The target was an RNA polymerase alpha subunit C-terminal domain-containing protein from Macrococcus, possibly a single domain of it: MKLEHVSNTLLKQVNKMELPKISKPALRALGSINVKTLEDVTKYSEAELLALHGFGPKAIRILKEVMEEQGLKFKEE

The starting design was a minibinder of 91 residues: SNLTKEEKLELLQELIDAFENNVHGFDPKMQSIMDVTIELHQRIYNGEDTEEEVEIDMEDILENLEWYFKNKGDKFPEIKKRMLKIKKAMQ

Computed backbone of the complex, before any changes:
């Protein structure tokens, strides 16, 4: 049982967890709380993200759409 | 959009002027949009971004302003006027 057994399917799943294209201020805001993947986004509610400087409703709409495609949800308010 | 660099800078400068002339009190959401707009203007002036990156960020600003006016009321008509001018110019 070795690390080399990580399947191409698992690697493809990791790539599907990439953040979508959003504005530079929105990316910087997510970076400030160490959010680098869609899974990381699930640690936060919509309200918590909207409170970040530079992060706005367009970024929420984009994230929500992509997250729904992957079966992910924001944290509960 | 088919806007030149100079046209983008002029439109964004007009919007920045509207922010500075009208936003005086505590309004963290509008302050955030203003700061983002000033930063984008600087990056365009300095040639730091690709055309695609600039377009994404300009659309972000417009949608966040539309959200503001829908949800927080029409407190800043000169800012709304500049938003609509930019929106039309980008069509």
């Amino acid at each position: 049982m070795k690390l080399e057994h990580v399947s191409n399917t698992l690697l493809k799943q990791v790539n599907k967890m990439e953040l979508p294209k959003i504005s530079k201020p929105a990316l910087r805001a997510l970076g400030s709380i160490n959010v680098k993947t869609l899974e990381d986004v699930t640690k936060y509610s919509e309200a918590e993200l909207l409170a970040l400087h530079g992060f706005g409703p367009k970024a929420i709409r984009i994230l929500k759409e992509v997250m729904e495609e992957q079966g992910l949800k924001f944290k509960e308010e | 959009s088919n806007l030149t660099k100079e046209e983008k800078l002029e439109l964004l400068q007009e919007l920045i002027d509207a922010f500075e002339n009208n936003v005086h009190g505590f309004d963290p959401k509008m302050q955030s949009i203003m700061d983002v707009t000033i930063e984008l203007h600087q990056r365009i002036y300095n040639g730091e971004d690709t055309e695609e990156e600039v377009e994404i960020d300009m659309e972000d600003i417009l949608e966040n302003l539309e959200w503001y006016f829908k949800n927080k009321g029409d407190k800043f008509p000169e800012i709304k006027k500049r938003m609509l001018k930019i929106k039309k110019a980008m069509q």

The site on the target comprised two stretches of loop and helix, K21 to R28 and L50 to R61. It was rich in basic side chains (K21, K24, R28, K58 and R61), which the binder met with acidic residues from helices 2 and 3 and the loop between them. All structures and binding effects described here were computed, and none of the designs was made or assayed.

In the first round, the binder mutations S32H and D49E together were predicted to destabilize the complex severely. S32, in helix 2, had hydrogen-bonded to the backbone of target G54, while D49, in the loop, had lain against target K24 in a salt bridge. The variant could not be placed reliably on the target. Either larger side chain might have spoiled a close fit, and the starting sequence remained the working design.

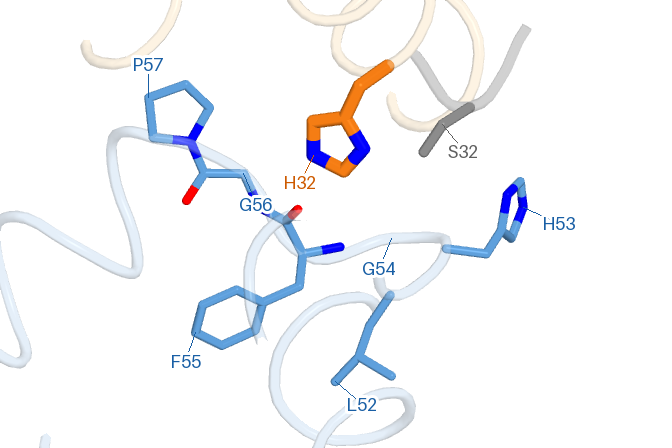
Binder mutation S32H beside target residues L52 to P57, with the old side chain in gray, the new one in orange and the target residues in blue. Only one of the repeated predictions is pictured each time, with dashes for its possible hydrogen bonds; the discussion ignores those that don't recur across predictions.

D35P, in helix 2, ranked lower in the second round. The aspartate had rested on target H53 and hydrogen-bonded to it. No dependable binding mode emerged for the variant, but proline cannot make that side-chain bond and tends to distort helices, either of which could explain the loss.

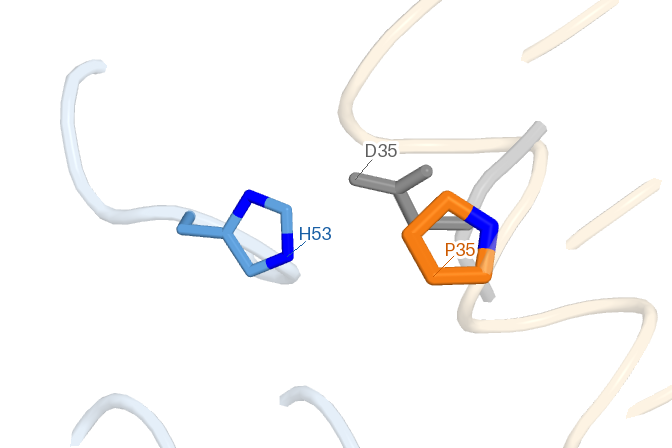
Binder mutation D35P with target H53.

The third round introduced D49Y, and predicted affinity fell. Tyrosine removed the charge that had paired with target K24 and added a bulky ring to the loop. Where that ring would lie was unclear, since the modelled complex was uncertain.

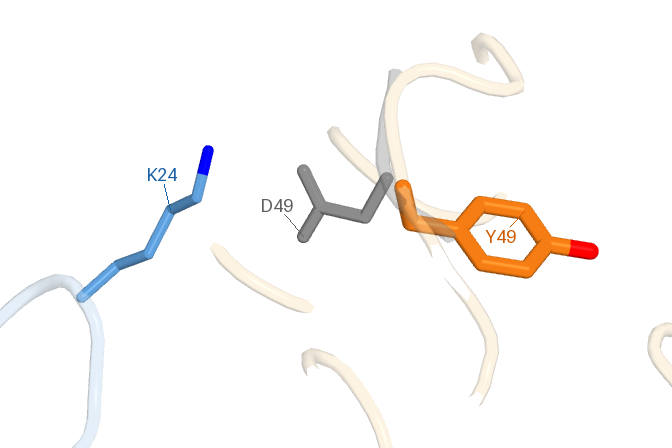
Binder mutation D49Y with target K24.

In the fourth round, G25D and Y45F together gave a better predicted binder. Neither position, in helices 1 and 2 respectively, kept up contact with the target before or after, although binder S32 gained packing against target H53. An indirect effect on the binder's fold was plausible, but could not be assigned to either mutation. Both entered the working design.

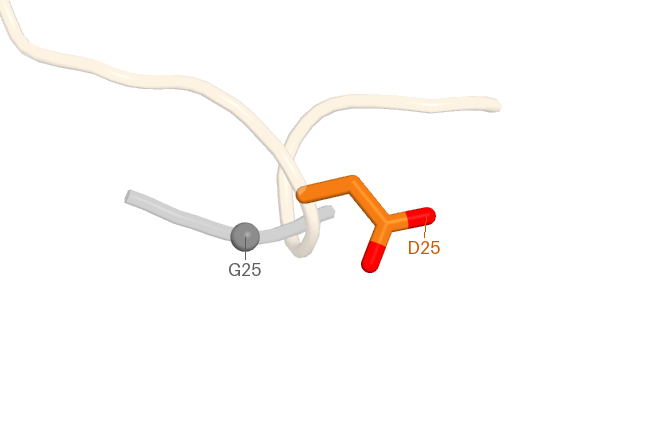
Binder mutation G25D, with no target residue near enough to be drawn.

With D49Q, in the fifth round, the modelled interface deteriorated. Glutamine only grazed target K24, where aspartate had packed and formed a salt bridge. Binder D57 gained packing on that lysine, and the like charge of binder R43 was no longer close to it, but these changes apparently did not make up for the lost ion pair.

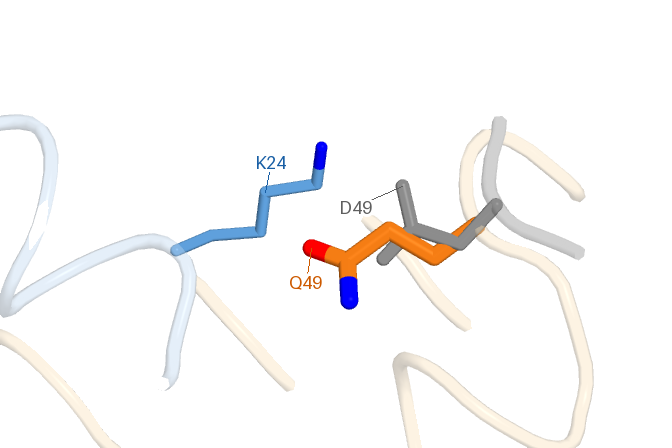
Binder mutation D49Q with target K24.

The sixth round placed R43E in helix 2, and the variant ranked lower. The arginine had held a positive charge near target K24, whereas glutamate formed salt bridges with target K24 and R28. Binder D57 also gained a bridge to target K24, but binder E53 lost both its bridge and its packing there. The added acid may have displaced a better-placed partner on a lysine that was already well served.

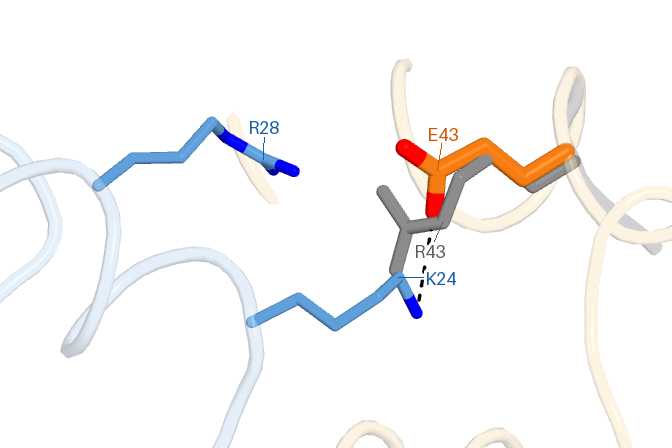
Binder mutation R43E with target K24 and R28.

Predicted affinity fell sharply with D49V in the seventh round. The model no longer settled on a clear arrangement of the two proteins. Valine could not replace the salt bridge to target K24, and its branched, nonpolar side chain may also have suited the loop poorly.

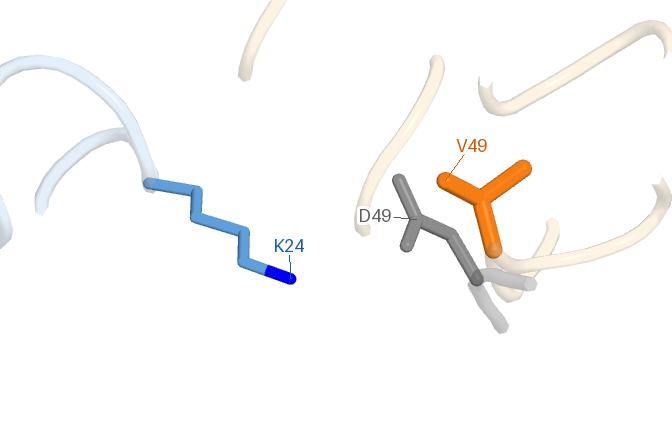
Binder mutation D49V with target K24.

S32Y, in the eighth round, gave a much poorer predicted binder. Serine had fitted against target H53 while hydrogen-bonding to the backbone of target G54. The variant's placement was unreliable, but so close an approach to the main chain probably left no room for an aromatic ring, a reading also compatible with the earlier histidine variant.

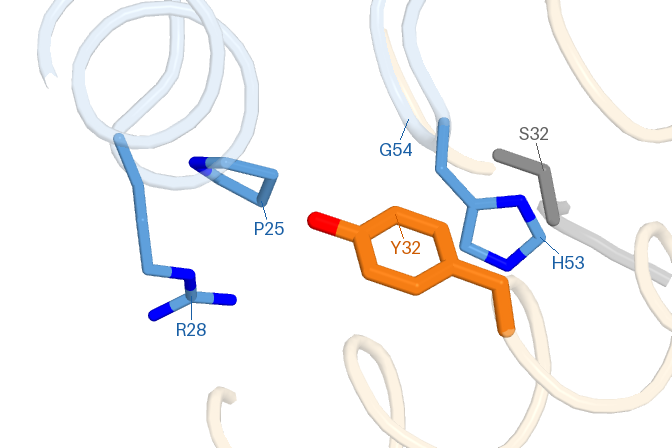
Binder mutation S32Y with target P25, R28, H53 and G54.

The ninth round combined D49K with E59W and was predicted to destabilize the complex greatly. Lysine reversed the charge that had paired with target K24, while tryptophan replaced a helix 3 glutamate that only brushed target K58 in the working design. No trustworthy pose resulted. Repulsion at the loop would fit the other results at position 49, although a contribution from the tryptophan could not be excluded.

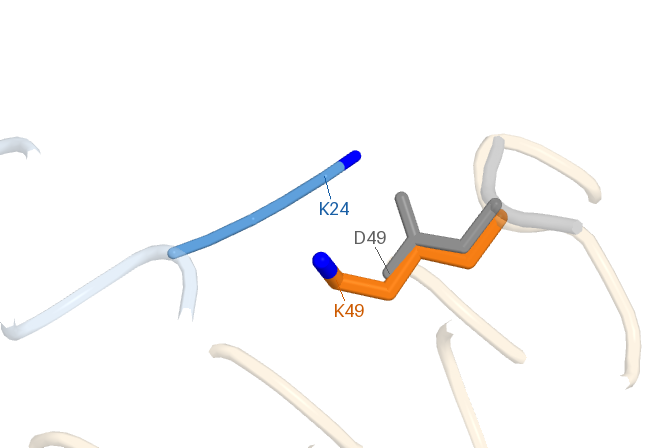
Binder mutation D49K with target K24, the variant superimposed on the earlier design's pose.

In the tenth round, E39L in helix 2 lowered predicted affinity. The glutamate's salt bridge with target R28 gave way to a marginal contact from leucine, suggesting that this arginine was better met by an opposite charge than by a hydrophobic surface.

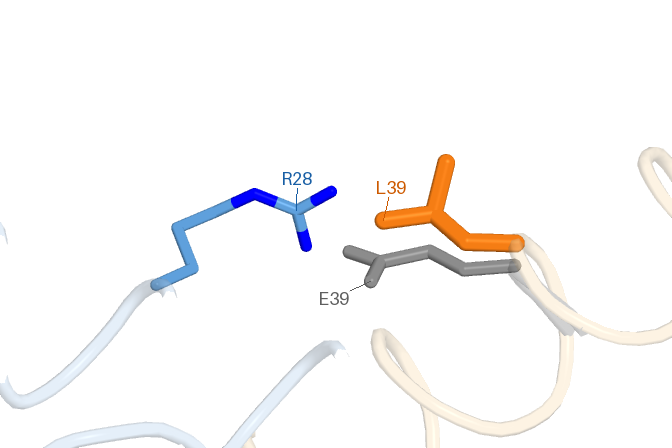
Binder mutation E39L with target R28.

V23R, in helix 1, ranked higher in the eleventh round. Neither valine nor arginine made a persistent contact with the target, so the interface offered no explanation for the gain. The mutation joined G25D and Y45F in the working design.

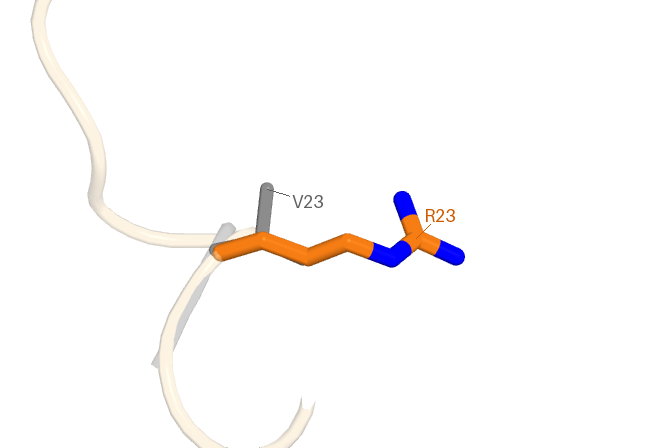
Binder mutation V23R, with no target residue near enough to be drawn.

The twelfth round brought I56T to helix 3, and the modelled interface deteriorated markedly. Isoleucine had packed across target K21, I22 and S23, whereas threonine made only glancing contact with target I22, S23 and K58. The smaller, more polar side chain presumably failed to fill the space against this target loop.

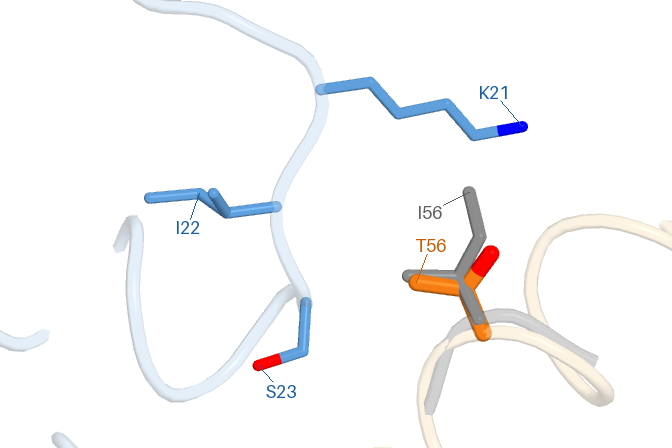
Binder mutation I56T with target K21, I22 and S23.

E59D left predicted affinity essentially unchanged in the thirteenth round. In the working design at this stage, E59 formed a salt bridge with target K58, and aspartate preserved it, perhaps because the flexible lysine could reach either acid. The mutation was not retained.

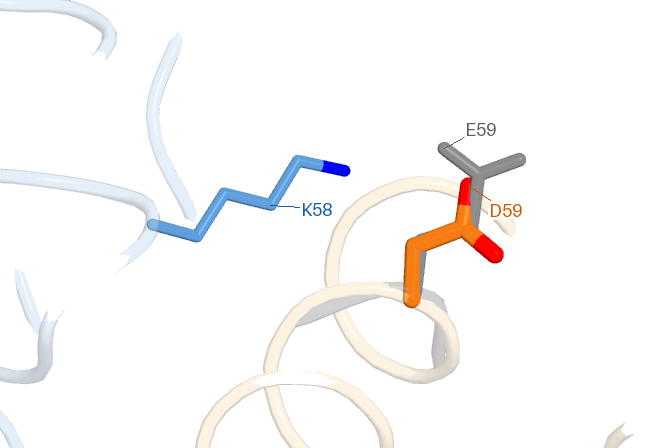
Binder mutation E59D with target K58.

In the fourteenth round, D57E and K72F, both in helix 3, ranked far lower. D57 had packed against target S23 and hydrogen-bonded to the backbone of target K24; glutamate lay against target P25 instead, and binder D60 gained packing on target K58. Position 72 had no lasting target contact in either form. Backbone hydrogen bonds demand precise geometry, so the longer acid was a plausible cause, though it was not tried alone.

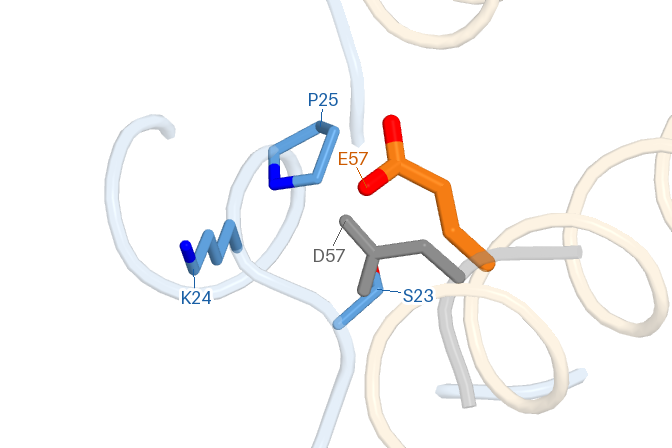
Binder mutation D57E with target S23, K24 and P25.

The fifteenth round introduced N64S in helix 3, and predicted affinity rose substantially. Asparagine had lightly touched target G56, P57 and K58, and serine kept only the faint contacts with G56 and P57. A smaller residue may have fitted more easily at the start of this target helix, but the contacts alone did not explain so large a gain. The mutation was carried forward.

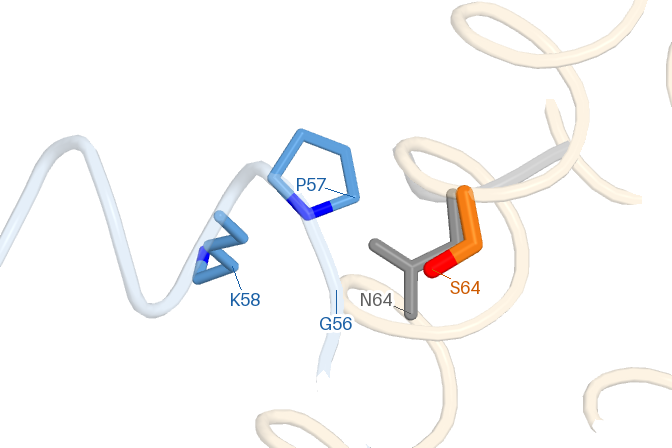
Binder mutation N64S with target G56, P57 and K58.

R82Q, in helix 4, ranked about level with the working design in the sixteenth round. Neither side chain engaged the target consistently, and the arginine was kept.

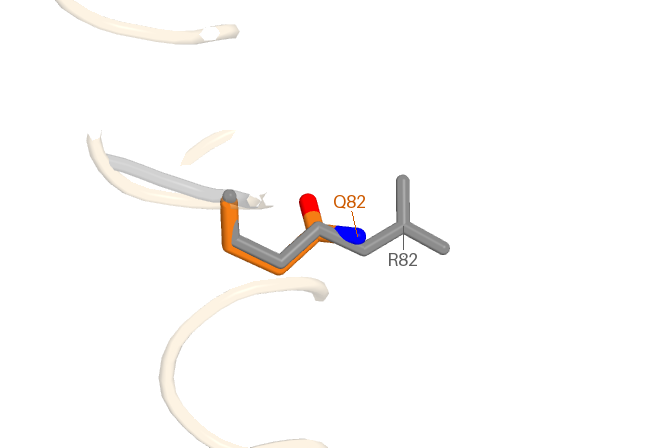
Binder mutation R82Q, with no target residue near enough to be drawn.

The best design overall carried V23R, G25D, Y45F and N64S, and was a far better predicted binder than the start: SNLTKEEKLELLQELIDAFENNRHDFDPKMQSIMDVTIELHQRIFNGEDTEEEVEIDMEDILESLEWYFKNKGDKFPEIKKRMLKIKKAMQ

Its interface was modelled with confidence. It preserved most of the original contacts and also included hydrogen bonds from binder K29 to the backbone of target L50 and F55.

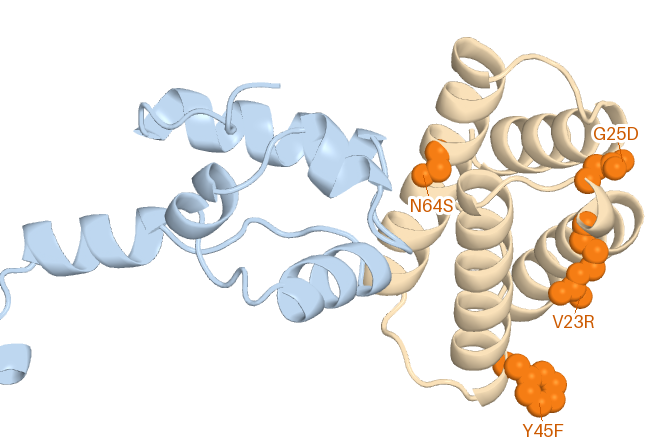
The whole final complex, with the target in pale blue, the binder in pale orange and the side chains that differ from the start as orange spheres.

Taken together, the predictions favored an acidic binder face fitted closely to the target's backbone. Aspartate was preferred at binder position 49, opposite target K24, where every variant carrying a replacement ranked lower. The models also favored binder E39 against target R28, D35 against target H53, and the hydrophobic bulk of I56 against target K21 to S23. Small polar side chains suited the closest approaches: serine at 32 beside target G54, serine at 64 beside target G56 and P57, and probably aspartate at 57 on the backbone of target K24. Either acid served at 59. Binder K29, V36, E52, E53, D60, E63 and W67 also supported the modelled interface, but were never varied. The predictions argued against a large ring at 32, proline at 35, a smaller polar residue at 56 and loss of the negative charge at 39 or 49. They also disfavored an extra glutamate at 43, where new salt bridges came at the expense of an existing one.